# Substitutions in a minibinder directed at YjhB

The target was ADP-ribose pyrophosphatase YjhB, of the NUDIX family.

Target sequence: MTYLPDDVYALIEESVPVLCVDFVPVRTNAQGREVGLILRDSPFGAVWCHLGGRVMRGETLVSALRRHASDTLDVDIAVDANAQPHHVYEWFPVELAPRDGTKHGQDPRKHSVGLSYVMEIIGEPAPRNEATAFGYFPVDDLPEPMWPGSEALVRHLLS

Starting binder sequence: VTEAELEELAERGLINLRNGEILDYKAAKARLRAIFRARGLSEEEVKREVAEAIREIFRRPRPSWR

Predicted complex (target, then binder):
């Protein structure tokens, strides 16, 4: 593997769409289905958000999901080794956002295509790195504020 | 939100301040709204303050998290 200088990586990342995985932990109790969200600092301030991040070069989708679950919450996830995404969702900075009504999320930092998953987590969530908190919420009563586009993604995935 | 108001929510069984849990999310929000409205805050301010109070509760240390 050839390492690239940081400025070359930054240029590449700014020049092409970035592949990401997105995921929403779920659980079911007597009152119904709940979704797990993290609280994080963001370009929008402190917001609630689904989990996820970039797929690194040489990493499978499931490997990326496991890495992000571990890095963010110190948990494992209940997914099959070849699990395919439940949904594909697009994220744009405002200057690149489509004007044709295409559904999308906002991300001032990059244009990305998110491969979106739903699963149960295994272990006790311990928020770390980007996450300052974690909680489960009823799907019909999500917390505020949410990362712009994350609420729509969550509601679609759990519909 | 004040510490005394958070302690009231805990006494009502709506939150657990020792581990930062919300035991009844809808009831906790309803009580927080009532508290802020009683201070004379506008509905926009109430919404903002309730959201911040919820975040404050979830940020408290949780000994059970590992």

All structures and effects on binding were computed from a prediction of the interface, and none was measured.

## Helix 3 and the C-terminus

R55→L, in helix 3 of the binder, came out behind the starting design, which served as the initial reference. The prediction placed neither sequence reliably on the target, so no contact could account for the difference.

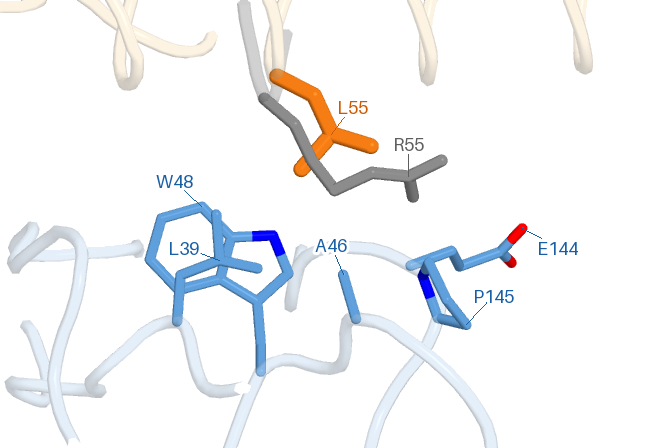
R55→L is shown with the old side chain in gray, the new one in orange, and target residues L39, A46, W48, E144 and P145 in blue. Dashes in these pictures mark polar contacts in a single prediction; the text goes by what most predictions agree on, which may be fewer bonds.

A51→S, also in helix 3, left predicted binding essentially unchanged. Serine added a hydroxyl to a small side chain, but the binder's placement remained uncertain, and alanine was retained.

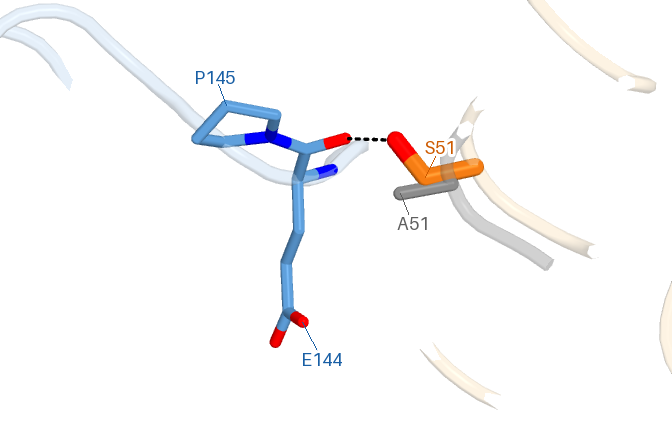
A51→S is shown with target E144 and P145.

R66→L, at the binder's C-terminus, was computed to be neutral. Exchanging this charged loop residue for a hydrophobic one produced no well-defined complex, and the reference stood.

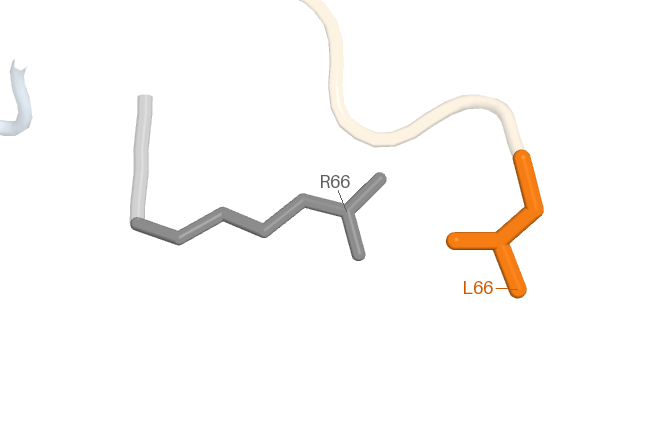
R66→L is shown with the old binder superimposed on the new pose and no target residue near enough to draw.

R59→V, in helix 3, came out level with the reference and was not kept. The binding mode was as unresolved with the short, branched valine as with arginine.

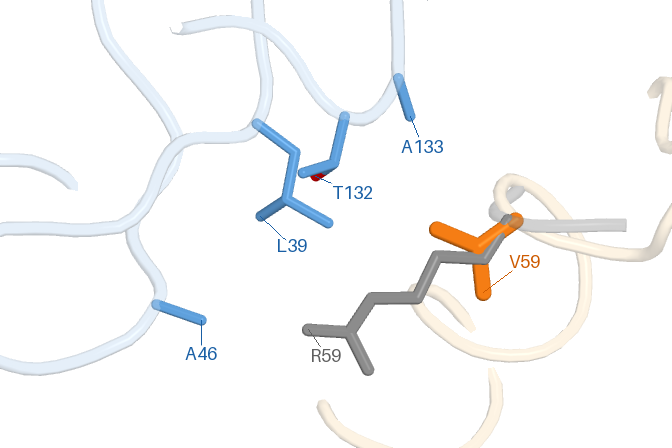
R59→V is shown with target L39, A46, T132 and A133.

K47→R, in the same helix, improved the modelled interface and became the reference. The binder now took up a defined position, in which R47 lay against target E144 and formed a salt bridge with it. Since the charge was conserved, the benefit may have come from arginine's longer reach and the multiple hydrogen-bond donors it offers a carboxylate.

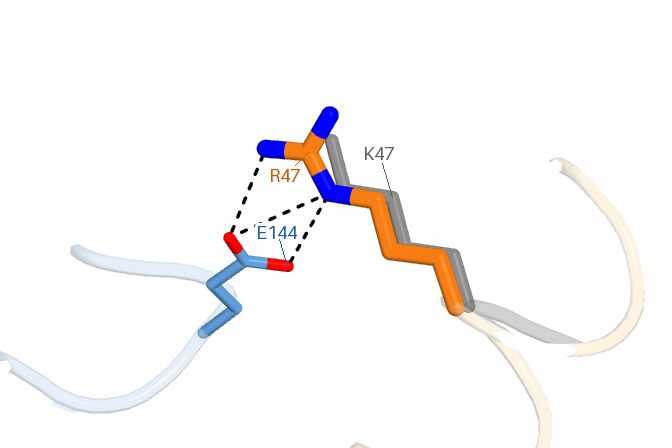
K47→R is shown with target E144.

R55→L, now made in the R47 background, was computed to be strongly unfavorable. Binder R55 had rested on target L39 and hydrogen-bonded to the backbone of target E144, whereas the variant could not be placed reliably. A leucine side chain cannot donate that bond, and its shape may also have fitted the site poorly.

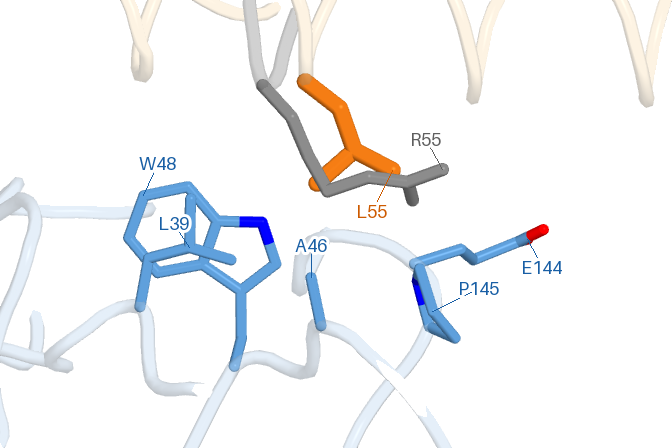
R55→L is shown in the R47 background with target L39, A46, W48, E144 and P145.

With F58→R, further along helix 3, predicted binding was much weaker. The phenyl ring had sat against target strand residues W48, F134, G135 and F137, and its replacement left no defined binding mode. This largely aromatic patch probably could not offset the cost of burying a charge.

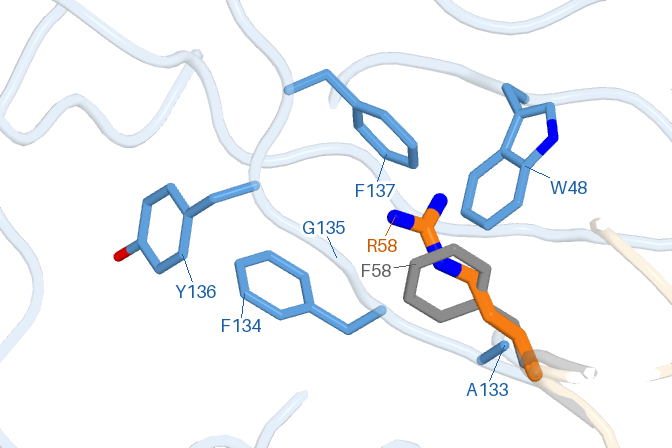
F58→R is superimposed on the earlier design's pose, with target W48 and A133 through F137.

## Helix 2 and the neighboring part of the interface

K29→D, in binder helix 2, caused the modelled interface to deteriorate sharply. K29 had formed a salt bridge with target D141, and after the charge reversal the binder had no dependable placement. Repulsion between the two aspartates was a plausible contributor.

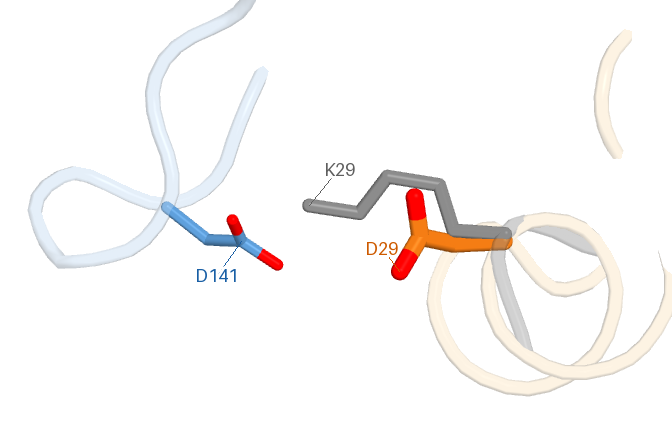
K29→D is superimposed on the earlier design's pose, with target D141.

K29→T also came out far behind in the prediction, again without a settled complex. Threonine is uncharged, so repulsion alone could not explain both variants. Their shared feature was the removal of a long, positive side chain able to pair with target D141.

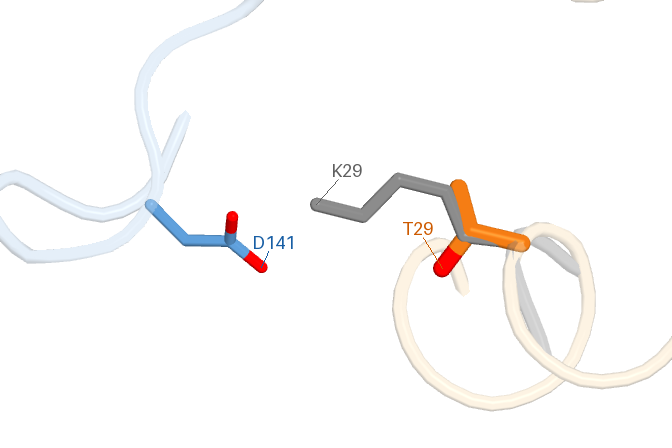
K29→T is superimposed on the earlier design's pose, with target D141.

R47→N, in helix 3, weakened predicted binding. The shorter, neutral asparagine made no persistent target contact, giving up both the packing and the salt bridge with target E144. Binder K26 gained packing against target P138 and a salt bridge with target D140, but these apparently did not compensate, and R47 stayed.

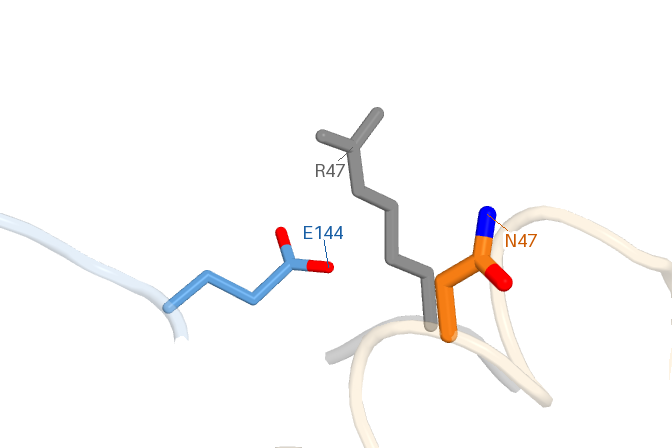
R47→N is shown with target E144.

K26→L, in helix 2, was computed to be highly unfavorable. K26 had lain against target D141, and with leucine the binder's position became uncertain. Although this lysine formed no salt bridge in the reference, its charge probably suited the acidic target loop carrying D140 and D141.

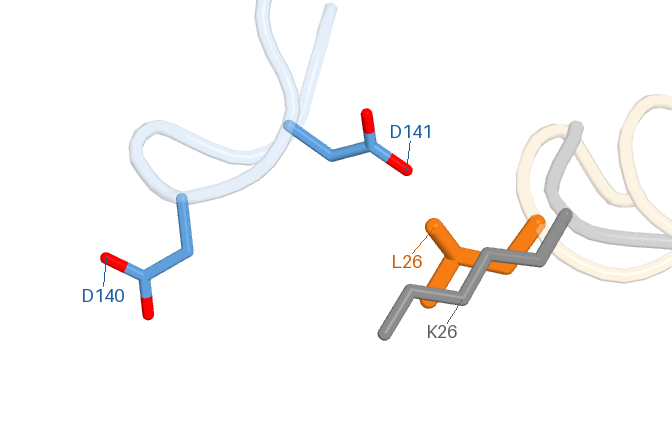
K26→L is shown with target D140 and D141.

V50→A, in helix 3, came out ahead in the prediction and joined R47 in the reference. Neither valine nor alanine made sustained contact with the target. The difference appeared at binder K26, which gained packing against target P138 and a salt bridge with target D140. The smaller side chain may have let the helices settle differently, an indirect effect that the contacts did not establish.

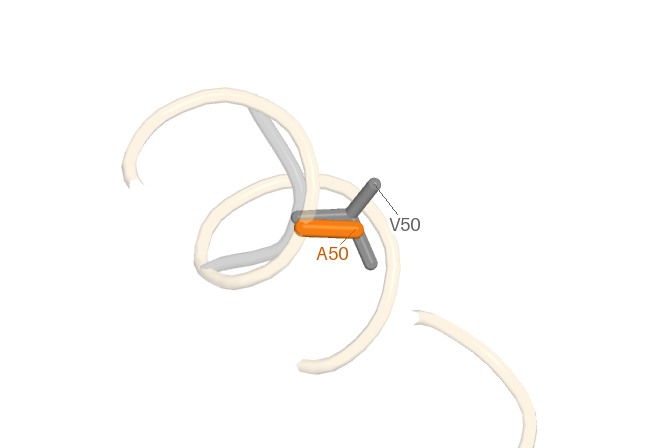
V50→A is shown with no target residue near enough to draw.

With A51→L, at the adjacent position, the modelled interface deteriorated markedly. A51 had fitted against target E144, while the variant lacked a reliable placement. Leucine was probably too bulky for so close an approach. The neutral result for serine said little about this fit, because it preceded any defined complex.

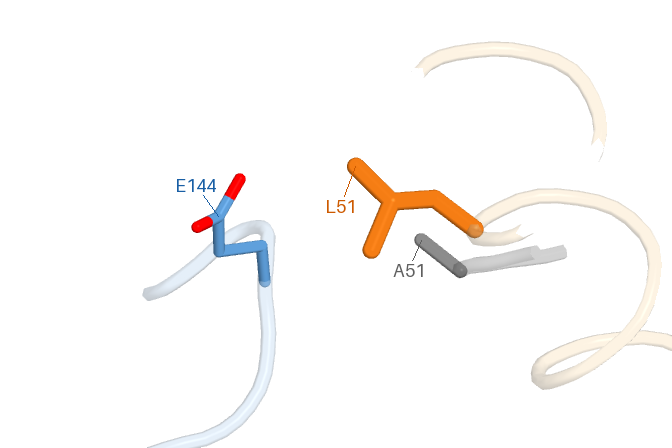
A51→L is shown with target E144.

K26→R made no appreciable difference to predicted binding, and lysine was retained. Arginine preserved the packing against target P138 and the salt bridge with target D140, and replaced packing against target D141 with a salt bridge. Together with the leucine variant, this suggested that positive charge mattered more here than the choice of basic residue.

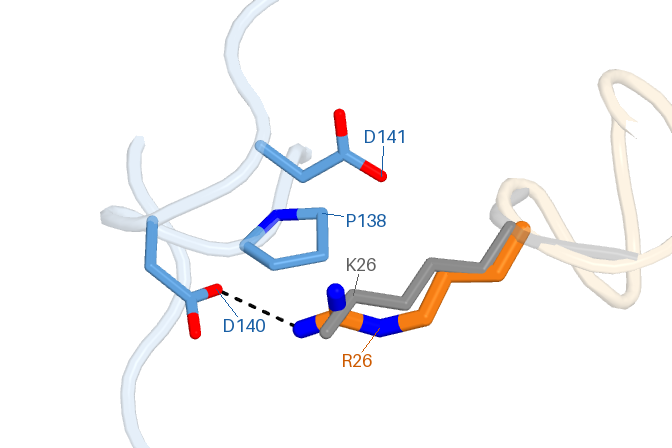
K26→R is shown with target P138, D140 and D141.

## Helix 3 and the target strands

F58→L strengthened predicted binding and was carried into the reference. Leucine contacted the same target residues as phenylalanine, namely W48, F134, G135 and F137, but the binder shifted. In the loop before helix 2, binder E21 gained a salt bridge with target R27, the backbone of binder I22 hydrogen-bonded to that arginine, and binder D24 settled against target Q31. Meanwhile binder R47, R55 and R59 lost their packing against target E144, W48 and L39, respectively.

Unlike arginine at this position, leucine preserved the hydrophobic match to the patch. Its smaller size may have permitted the shift that brought the loop into contact.

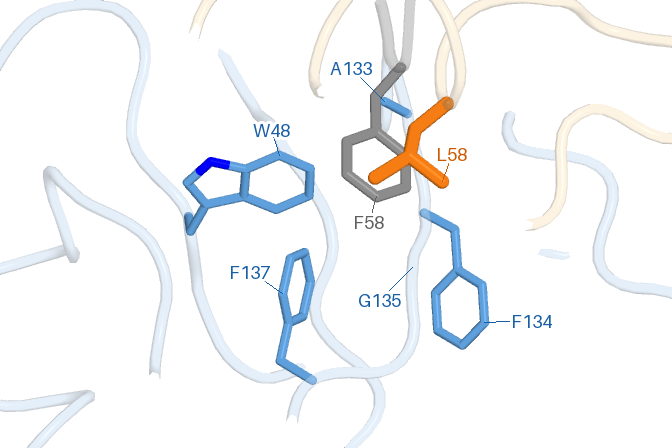
F58→L is shown with target W48, A133, F134, G135 and F137.

R59→Q came out behind in the prediction. R59 had only grazed target L39, T132 and A133, whereas glutamine formed a hydrogen bond with T132. However, the bond between the binder's I22 backbone and target R27 disappeared, so a local gain may have been outweighed by a loss elsewhere. Arginine was retained.

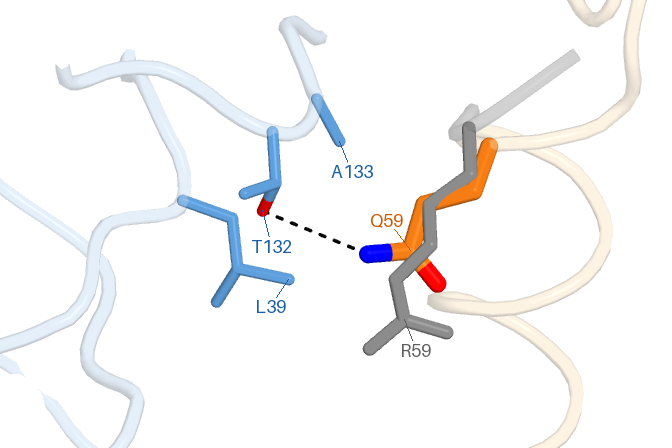
R59→Q is shown with target L39, T132 and A133.

R55→I was computed to be favorable and gave the next reference. Isoleucine stayed against target L39 but gave up the hydrogen bond to the target E144 backbone. Binder R59 gained hydrogen bonds to the side chain and backbone of target T132, and binder W65 bonded to the backbone of target P125, while binder L58 lost its packing against target F137.

The arginine's hydrogen bond was therefore dispensable in this background. Isoleucine's β-branched shape may have suited the site better than leucine's, but both leucine variants preceded V50→A + F58→L, so shape could not be separated from context.

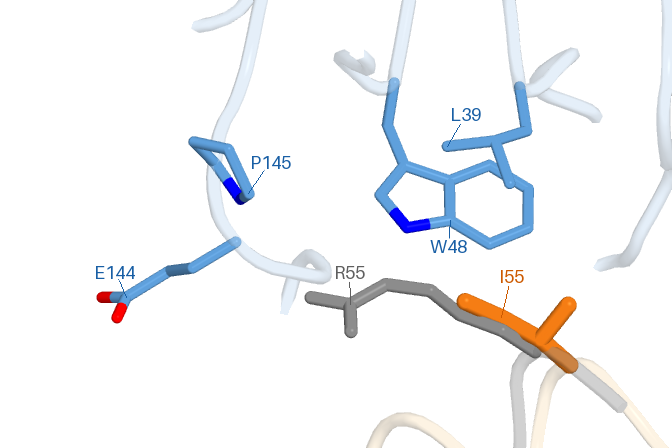
R55→I is shown with target L39, W48, E144 and P145.

## The loop before helix 2

With E21→K, predicted binding was far weaker. The salt bridge with target R27 gave way to one with target E124, against which binder R62 also came to rest. The binder's I22 backbone lost its bond to R27, and binder W65 lost both its bond to the target P125 backbone and its packing against target P127. The new charge pair appeared to be a poor exchange for these contacts, and glutamate was retained.

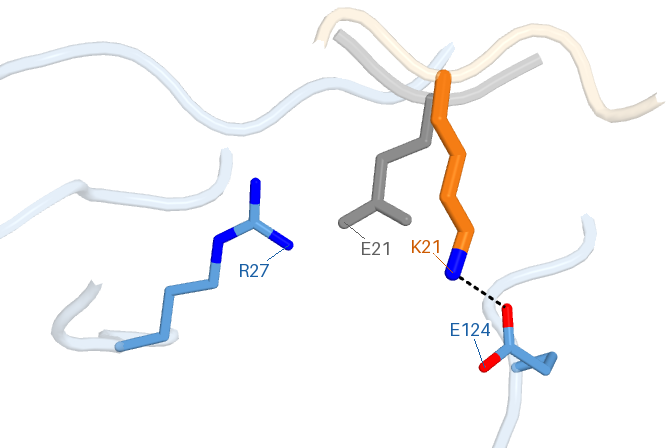
E21→K is shown with target R27 and E124.

D24→E caused the modelled interface to deteriorate and was not kept. Aspartate had sat against target Q31, whereas glutamate made only marginal contact with it. With the charge unchanged, the extra methylene probably spoiled a fit that suited the shorter side chain.

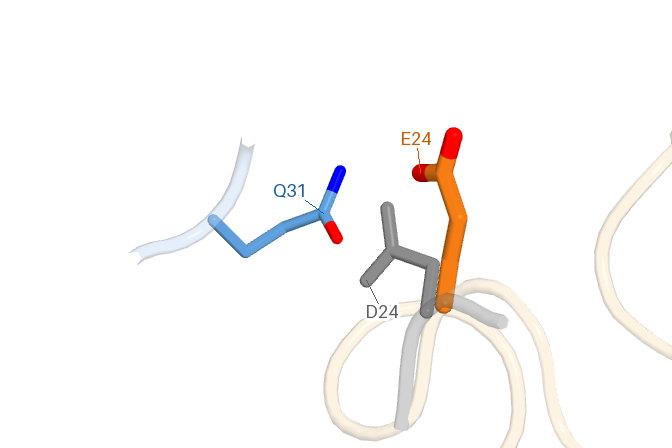
D24→E is shown with target Q31.

## The interface as a whole

The best design carried K47→R + V50→A + R55→I + F58→L. It came out far ahead of the starting design in the prediction, with a confidently modelled interface.

Final binder sequence: VTEAELEELAERGLINLRNGEILDYKAAKARLRAIFRARGLSEEEVRREAAEAIIEILRRPRPSWR

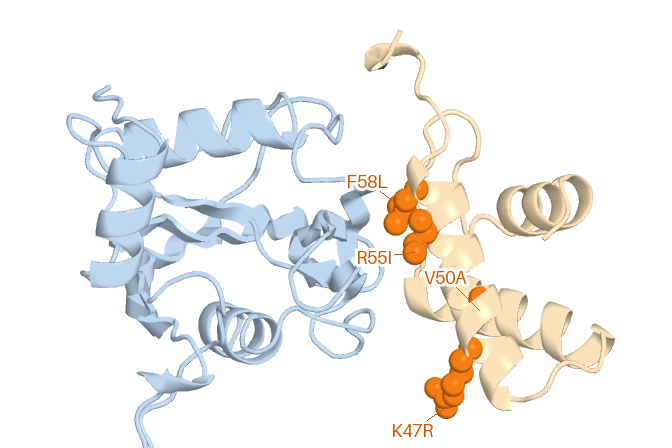
The whole final complex is shown with the target in pale blue, the binder in pale orange, and side chains that differ from the start as orange spheres.

Against the target strands, the predictions favored aliphatic side chains on binder helix 3: I55 against target L39, and L58 against target W48, F134 and G135. Beside them, binder R59 hydrogen-bonded to target T132. Along the acidic target loop, they favored positive charge on helix 2, with lysine or arginine at position 26 for D140 and lysine at position 29 for D141. In the preceding binder loop, they favored an acidic residue at position 21 to engage target R27 alongside the I22 backbone, and the short D24 against target Q31.

Binder Y25 lay against target F137, P138 and D141, binder S64 against target E124, and binder W65 along target P125 to P127, although none of these positions was varied. Arginine at position 47 and alanine at position 50 were favored when introduced, but neither was among the final contacts.

The predictions argued against a charge at binder position 58, a bulky residue at 51, loss of positive charge at 26 or 29, charge reversal at 21 and a longer side chain at 24. Asparagine at 47, leucine at 55 and glutamine at 59 were also disfavored in the backgrounds where they were tried.